# Design review: an antibody Fv against a Nitrospirota HPt domain-containing protein

The target is an HPt domain-containing protein from Nitrospirota, and the sequence used here may be just one domain of it. The binder is an antibody Fv, numbered sequentially along each of its chains, VH and VL. All structures here are computed, so every effect on binding is a prediction rather than a measurement.

Target sequence: MEGGKDDGKIVVTVDSKFKDRMPKFLQSRQKDAKEMEDSVKQGDYPSIKMQGGMIKKSSETFGLEDLKNLGQAIETAANLKDSGKIKELLQQYSDYVSKLEIQC

Starting design: VH: EVQLVESGGGVVQPGGSLRLSCAASGFTLSFYDISWIRQAPGKGLEWVSGIYGIRGKIYYRDSVKGRFTISRDNSRKTLYLQMNSLRAEDTAVYYCARASPDLSPYGALAYWGQGTTVTVSS VL: DIVMTQTPLSLPVTPGEPASISCRSNQDLLNSYEFTLLEWYLQKPGQSPRLLIYKASERYSGVPDRFSGSGAGTDFTLRISRVEAEDVGVYYCMQSLSALLTFGQGTKVDIK

A model of the two together, with the target as the first chain:
């Protein structure tokens, strides 16, 4: 039923030199939203800020611009301890990562 | 200002016990990974134990498991290391150190106390 | 356990000249975000350790730019481009990939 790239997928092209590293990297990102949601419940904003910053920097290395921007937004919201904004961004992040398809 | 001050060191006989304290100030103790690290005379640094983050996950090096107990009292801002069944090889300066989650997910131990000396001798 | 091995263990130096210290781990220190979790510390005589480098190559605040870290995978280097008398002490690498932190044996840097 869902065979095409446009059936809810977000297609991003990355440099072919990252072909072997990308599947594990993306799989790991699927856990980020839940981890940061747990941190919000516990008021652990330093951990959220660190995760957002790491997402930003690693995404920049791979040329994943949208993911970089989401990482930066999460980092900024955590620095301000804005739990409402963090929850909103984590929902956007989870949705984005679930739809992301990488072409090398 | 982040500060860590160790106390409770002393001289004990083998098989004895000591409790070390690390008084923390300038940060919320429960938000951070805090470790005990020791250094035997003339030797290198050796991580001993840590209590990590809000959940307080506890880790020990194998050689101290069952003998040492790390704990913290967040309201008193104090980290403890209860050391039982002490051996000559536990003789060391003991430091507490705090990780820097703004720099790295673990480690980046930017803050150390001055250390407290434990001597185990007969 | 992640084992960290430093070479050399003793490094006599002449002020004004470069120095290098090697650190090797028995496994790759890359985390799931593609950062290498390797750190360098200096313990000057009579002092507590001081963080110099984190994530293999990032200088901690206040560390002079004559200190640089490099390496990836399992092989790492700390370089001092121009050694000064105040750089005397014992240098340690440490991995922070694991919750169980482990240090190298230390490299004692001393003036010839």
């Amino acid at each position: 039923m869902e065979g095409g790239k446009d059936d809810g997928k977000i297609v991003v092209t990355v440099d072919s030199k990252f072909k072997d590293r990308m599947p594990k990297f993306l799989q790991s990102r699927q856990k980020d939203a839940k981890e940061m949601e747990d941190s919000v419940k516990q008021g652990d904003y330093p951990s959220i800020k660190m995760q957002g910053g790491m997402i930003k920097k690693s995404s920049e290395t791979f040329g994943l611009e949208d993911l970089k921007n989401l990482g930066q937004a999460i980092e900024t919201a955590a620095n301000l301890k804005d739990s409402g904004k963090i929850k909103e961004l984590l929902q956007q992040y989870s949705d984005y990562v679930s739809k992301l398809e990488i072409q090398c | 200002e982040v500060q860590l001050v160790e106390s409770g060191g002393g001289v004990v006989q083998p098989g004895g016990s000591l409790r070390l304290s690390c008084a923390a100030s300038g940060f919320t103790l429960s938000f951070y990974d805090i470790s005990w690290i020791r250094q035997a005379p003339g030797k290198g640094l050796e991580w001993v134990s840590g209590i990590y983050g809000i959940r307080g996950k506890i880790y020990y090096r194998d050689s101290v498991k069952g003998r040492f107990t790390i704990s913290r009292d967040n309201s008193r801002k104090t980290l403890y290391l209860q050391m039982n069944s002490l051996r000559a090889e536990d003789t060391a300066v003991y430091y507490c150190a705090r990780a820097s989650p703004d720099l790295s997910p673990y480690g980046a131990l930017a803050y150390w106390g001055q250390g407290t000396t434990v001597t185990v001798s007969s | 356990d992640i084992v960290m091995t430093q070479t050399p263990l003793s490094l006599p130096v002449t002020p004004g000249e470069p120095a290098s210290i090697s650190c090797r781990s028995n496994q790759d220190l890359l985390n799931s975000y593609e950062f290498t979790l390797l750190e360098w510390y200096l313990q000057k005589p009579g002092q507590s350790p001081r963080l110099l480098i984190y994530k293999a190559s990032e200088r901690y605040s206040g560390v002079p730019d004559r200190f640089s870290g490099s390496g990836a995978g399992t092989d790492f280097t700390l370089r001092i481009s121009r050694v000064e008398a105040e750089d005397v002490g014992v240098y340690y690498c440490m991995q922070s990939l694991s919750a169980l932190l482990t240090f190298g044996q230390g490299t004692k840097v001393d003036i010839k």

The site is mostly helical. Target residues M50, M54 and I55 form a hydrophobic centre, with polar Q51 among them. One flank includes R21, F25, S28, R29 and F62, and the other includes S39, Q42, P46 and the loop residues D44 and K81.

In the starting design, CDR-L1 covers the R21 flank and shares the centre with CDR-H3, while CDR-H1 and CDR-H2 meet the D44 flank. Binder residues carry a VH or VL label throughout, and unlabelled residues belong to the target. Each candidate is built on the working design, the best one so far, and compared with it.

## The two flanks of the site

According to the structural model, VH I54H with VH S104W leaves binding about the same. In CDR-H2, the isoleucine lies against Q42 and D44, whereas the histidine keeps only D44. In CDR-H3, the tryptophan rests on M50, which the serine only grazes. A small loss may offset a small gain, or neither swap may matter much. The starting design remains the working design.

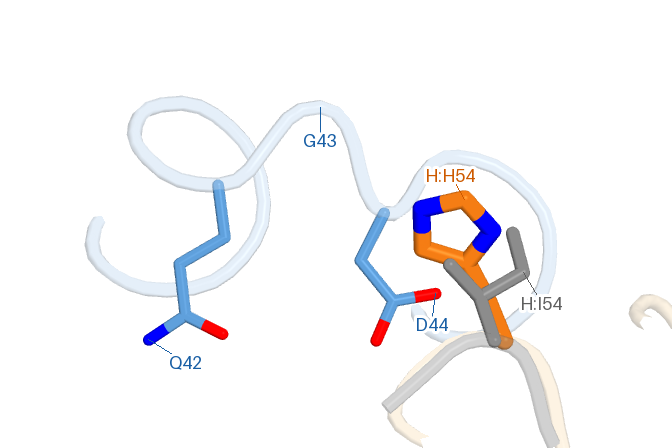
VH I54H near target Q42, G43 and D44, with the old binder laid onto the new pose, the old side chain in gray, the new one in orange and target residues in blue. These views use one predicted model apiece and draw its polar contacts as dashes; the text follows the consensus of the predictions, so the two can differ.

The next candidate pairs VH I54V with VL E34Q, and predicted binding improves. The valine stays on D44 and exchanges Q42 for P46. In CDR-L1, the glutamate forms a salt bridge with R21 and touches F62. The glutamine gives up that charge pair but hydrogen bonds to R21, including through the backbone, and nestles against R21, F25 and F62. Nearby, VL F35 gains contact with S58, and VL Y33 loses its hydrogen bond to target D32.

A neutral amide plausibly sits beside two aromatic rings more comfortably than a carboxylate does, though the gain cannot be assigned to either swap alone. Both enter the working design.

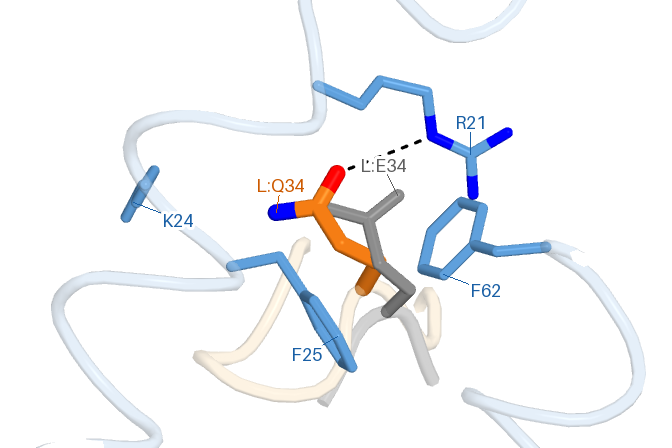
VL E34Q among target R21, K24, F25 and F62.

Versus the working design, the candidate with VH D102S and VL S32A is probably a far weaker binder. Before the swaps, VL S32 makes a backbone hydrogen bond to R29, and VH D102 in CDR-H3 has no lasting contact with the target. The candidate cannot be placed reliably, so its new contacts are unknown. The old ones do not explain so large a loss, since alanine can make the same backbone bond.

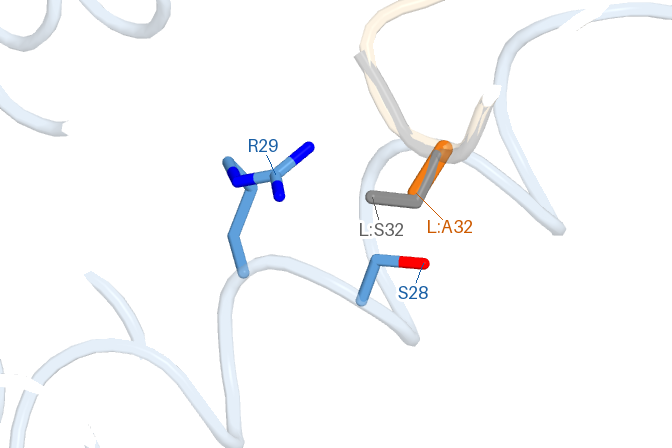
VL S32A beside target S28 and R29, with the candidate laid onto the earlier design's pose.

In the modelling, VH V54Y with VH R55H appears to compromise binding. The tyrosine keeps the valine's contact with D44 but loses P46. The arginine hydrogen bonds to S39, lies along Q42 and forms a salt bridge with D44, while the histidine merely rests against Q42 and D44. A shorter, mostly neutral side chain is likely a poor substitute beside an acidic loop, although the lost P46 contact may also count. Neither swap is kept.

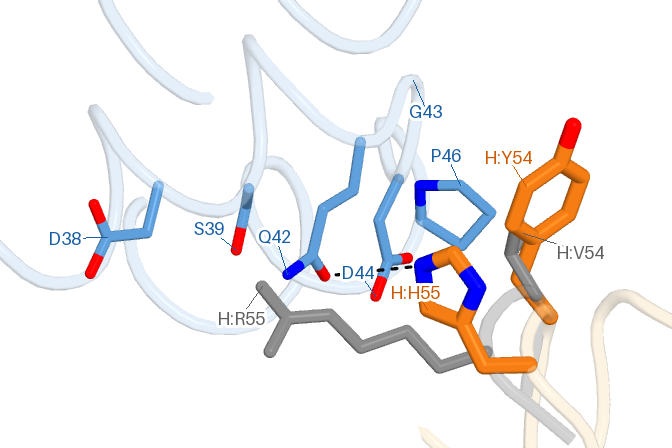
VH V54Y and VH R55H with target D38, S39, Q42, G43, D44 and P46.

## The hydrophobic centre and the D44 loop

According to the structural model, VL S32G with VL F35W greatly decreases binding. In the working design, the serine makes its backbone bond to R29 and the phenylalanine lies across M54, K57 and S58. No dependable arrangement emerges for the candidate. Glycine may loosen CDR-L1, and tryptophan may be too bulky for that surface, but both explanations are inferences. The working design stands.

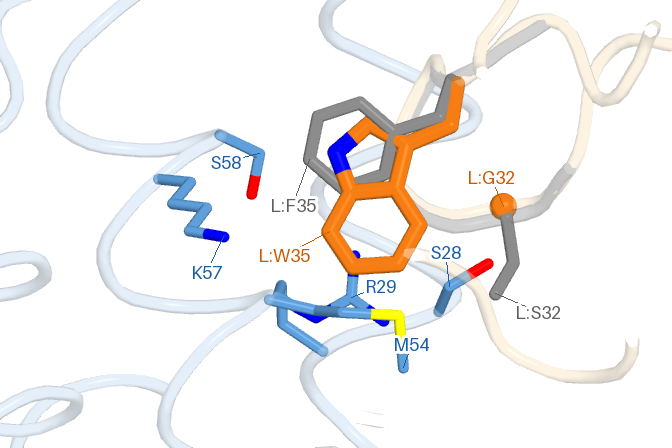
VL F35W and VL S32G near target S28, R29, M54, K57 and S58, with the candidate laid onto the earlier design's pose.

At the same positions, the next pair is VL S32E and VL F35L, and predicted binding worsens sharply. The modelled complex is too uncertain to show what becomes of the contacts with R29, M54, K57 and S58. Leucine remains hydrophobic but lacks the ring's flat face, while glutamate adds length and charge near R29. Either could be responsible, and both are set aside.

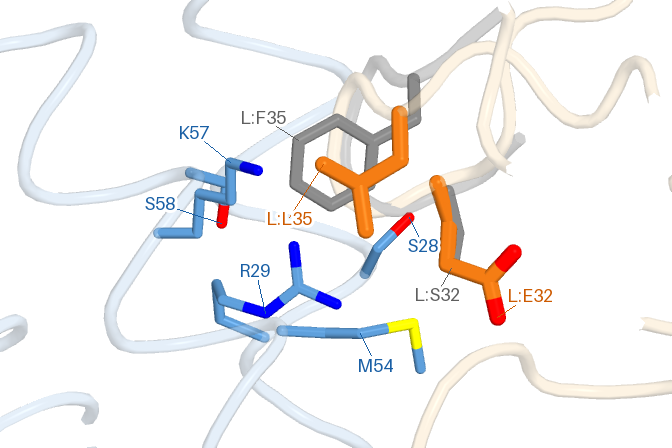
VL F35L and VL S32E with target S28, R29, M54, K57 and S58.

Against the working design, the candidate carrying VH V54F and VL N31Y is predicted to be much the weaker binder. The valine sits on D44 and P46, and the asparagine only brushes M54. Both give way to large aromatic rings, and the Fv no longer settles convincingly on the target. Crowding at either position is a possible cause. Neither swap goes forward.

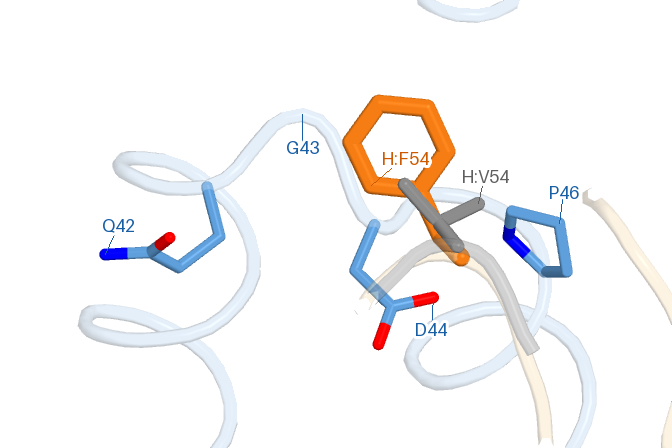
VH V54F near target Q42, G43, D44 and P46, with the candidate laid onto the earlier design's pose.

As modelled, VL N31S with VL Y33E appears to compromise binding severely. VL N31 has only its glancing contact with M54, but VL Y33 presses against R29, M54 and I55 and hydrogen bonds to Q51. The candidate's own contacts cannot be read with confidence. Replacing the ring with a carboxylate probably costs packing and puts charge against a hydrophobic surface, even with R29 nearby. The working design is unchanged.

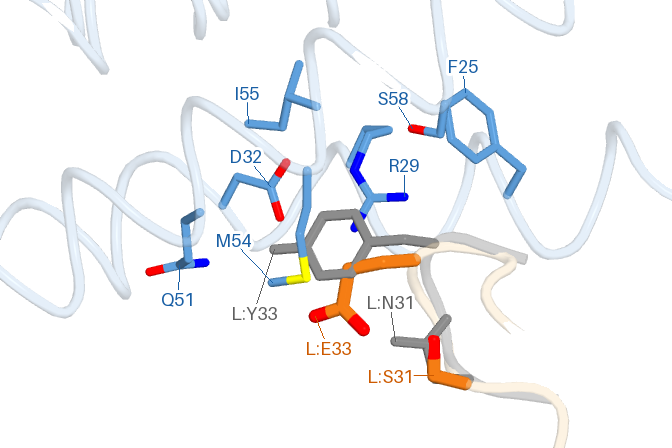
VL Y33E and VL N31S near target F25, R29, D32, Q51, M54, I55 and S58, with the candidate laid onto the earlier design's pose.

The structural model indicates that VL N31T with VL Y33N greatly decreases binding. Again there is no trustworthy placement. Asparagine is neutral and can hydrogen bond, but it is probably too short to cover R29, M54 and I55 while reaching Q51. This suggests that losing the ring matters apart from any added charge, with the caveat that both candidates also alter VL N31. The pair is dropped.

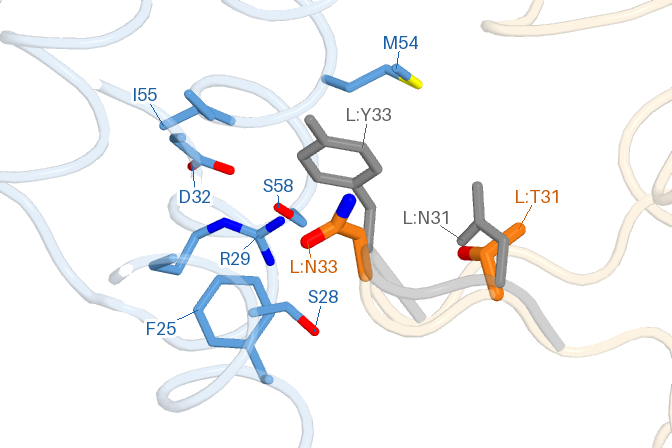
VL Y33N and VL N31T near target F25, S28, R29, D32, M54, I55 and S58, with the candidate laid onto the earlier design's pose.

For VH R55W together with VH P105T, predicted binding worsens by a wide margin. The arginine engages S39, Q42 and D44, and the proline in CDR-H3 sits on M50 and M54. Where their replacements lie is uncertain. Tryptophan cannot form the salt bridge, and threonine is more polar and less constraining than proline, so both ends of the VH contact may suffer. Neither swap is retained.

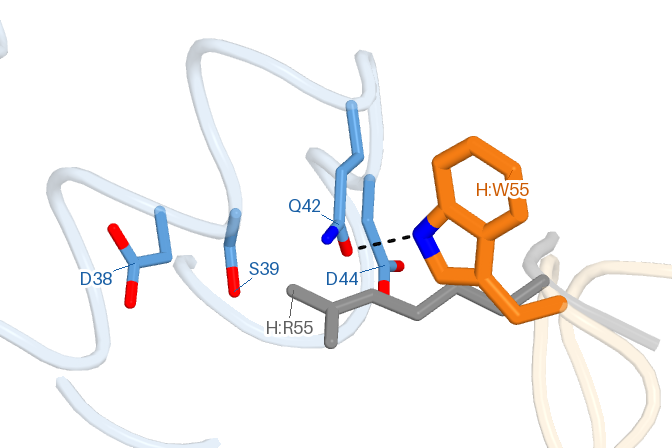
VH R55W with target D38, S39, Q42 and D44.

## The rims at P46 and R29

Versus the working design, the candidate with VH F31I and VL S32A is probably the weaker binder. In CDR-H1, the phenylalanine rests on P46, which the isoleucine scarcely reaches. The alanine preserves the serine's backbone bond to R29. Aromatic rings pack well against proline, so the contacts point toward the VH swap, although the alanine is never tested alone. The working design stays as it is.

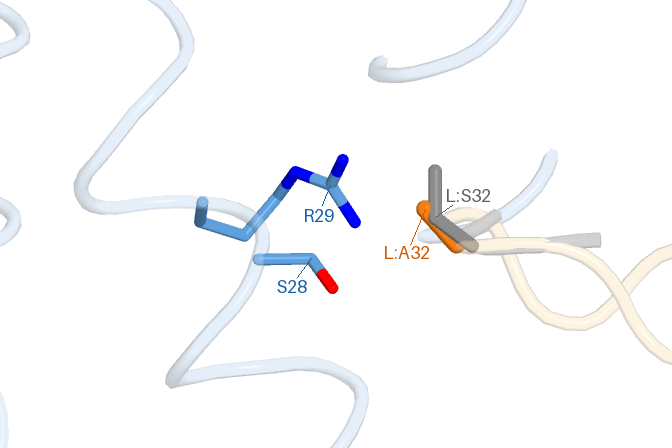
VL S32A beside target S28 and R29.

In the modelling, VH F31Y with VL S32D appears to boost binding greatly. The tyrosine keeps a ring on P46 and adds a hydrogen bond to K81. The aspartate retains the backbone bond to R29 and gains contact with S28. Its negative charge may suit the basic neighbourhood of R29 and K31, though no salt bridge is seen. Each swap thus keeps an existing interaction and adds another, and their shares of the gain cannot be separated. Both join the working design.

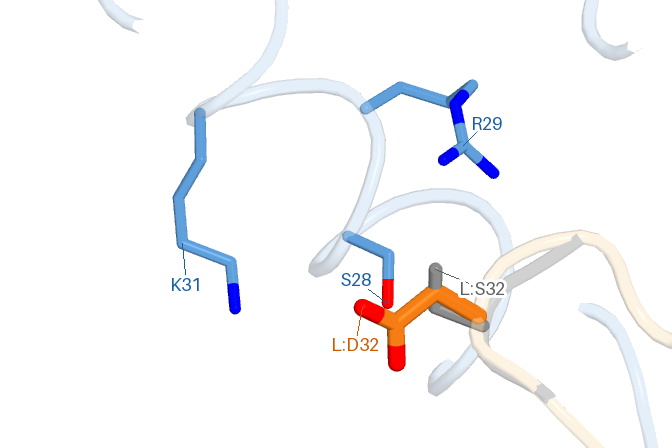
VL S32D with target S28, R29 and K31.

## The surfaces around Q51, F62 and M50

According to the structural model, VH P101F with VL Y33K decreases binding drastically. In the working design, the proline touches M50 and the tyrosine engages R29, Q51, M54 and I55. The candidate docks differently, with the phenylalanine against N69, L70, A73 and L89 and the lysine in a salt bridge with D82. These contacts probably reflect a loss of fit at the original site, and neither swap is adopted.

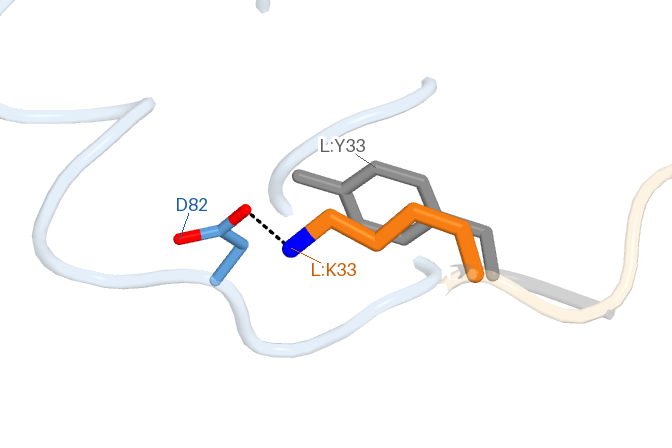
VL Y33K with target D82, the old binder laid onto the new pose.

When the swaps are VH K57Y and VL Q34G, predicted binding falls steeply. Neither lysine nor tyrosine at VH 57 makes a persistent contact with the target. The glycine keeps the backbone bond to R21 but loses the glutamine's other hydrogen bond and its packing against R21, F25 and F62. VH P105 also slips off M50. The missing glutamine side chain is the likelier cause, though it is not isolated. The working design is retained.

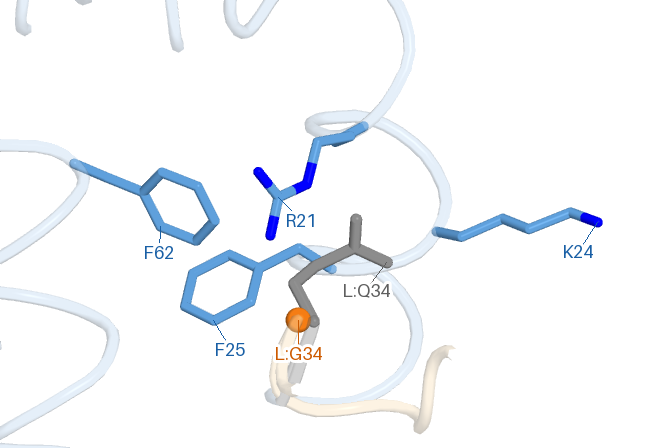
VL Q34G among target R21, K24, F25 and F62.

Compared with the working design, the candidate with VH Y31F and VL Y33F is expected to be a far weaker binder. Each swap removes only a hydroxyl. The rings still cover P46 and the central patch, but the hydrogen bonds to K81 and Q51 disappear. In addition, VH V54 loses P46 and VH R55 loses its salt bridge with D44. The hydroxyls may therefore help to position the whole Fv, although their separate roles are unresolved. Both tyrosines stay.

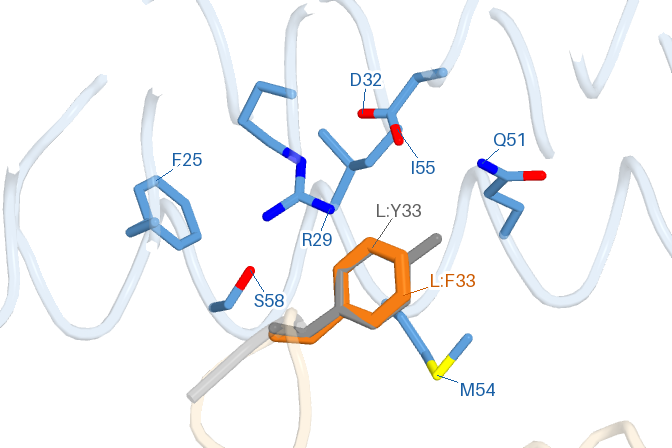
VL Y33F with target F25, R29, D32, Q51, M54, I55 and S58.

As computed, VH Y31G with VH P105I appears to compromise binding. The glycine gives up both the P46 packing and the K81 hydrogen bond, while the isoleucine maintains the proline's contacts with M50 and M54. The visible loss is in CDR-H1, but that does not establish isoleucine as harmless in CDR-H3. Neither swap is carried forward.

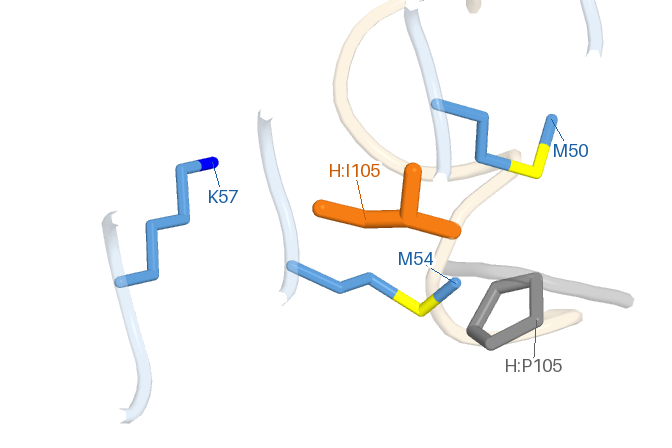
VH P105I with target M50, M54 and K57.

## The whole interface

The best design overall carries VH F31Y, VH I54V, VL S32D and VL E34Q. It is predicted to bind far better than the starting design, and its interface is modelled with confidence.

Final design: VH: EVQLVESGGGVVQPGGSLRLSCAASGFTLSYYDISWIRQAPGKGLEWVSGIYGVRGKIYYRDSVKGRFTISRDNSRKTLYLQMNSLRAEDTAVYYCARASPDLSPYGALAYWGQGTTVTVSS VL: DIVMTQTPLSLPVTPGEPASISCRSNQDLLNDYQFTLLEWYLQKPGQSPRLLIYKASERYSGVPDRFSGSGAGTDFTLRISRVEAEDVGVYYCMQSLSALLTFGQGTKVDIK

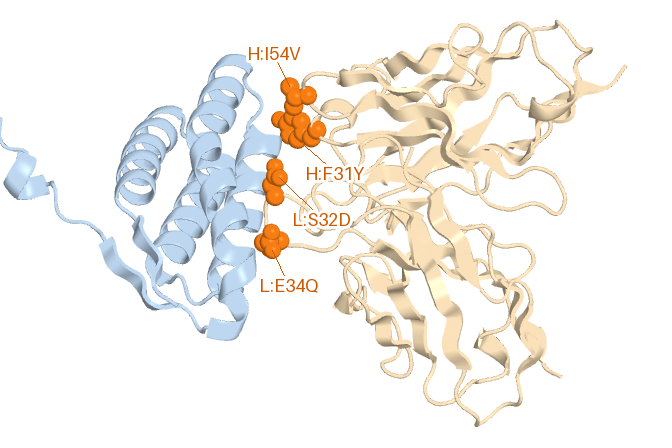
The whole final complex, with the target in pale blue, the binder in pale orange and the side chains that differ from the start as orange spheres.

On VL, the predictions favor a CDR-L1 that combines aromatic packing with hydrogen bonds. That means tyrosine at VL 33 to cover R29, M54 and I55 while bonding to Q51, and phenylalanine at VL 35 over M54, K57 and S58. Glutamine is preferred at VL 34, against R21, F25 and F62, and aspartate at VL 32, beside S28 and R29. VL K55 remains close to the like-charged target K57, a pairing that no candidate tests.

On VH, they favor tyrosine at VH 31 to reach both P46 and K81, a compact valine at VH 54, and arginine at VH 55 for S39 and D44. The prolines at VH 101 and VH 105 supply nonpolar contact with the central methionines.

Because every candidate changes two residues, these preferences for single positions are inferences. With that limit, the predictions argue against stripping both tyrosine hydroxyls, replacing the VL 33 ring with a charged or small polar side chain, and cutting VH 31 or VL 34 down to glycine. They also disfavor resizing VL F35, putting phenylalanine or tyrosine at VH 54, and giving up the arginine at VH 55.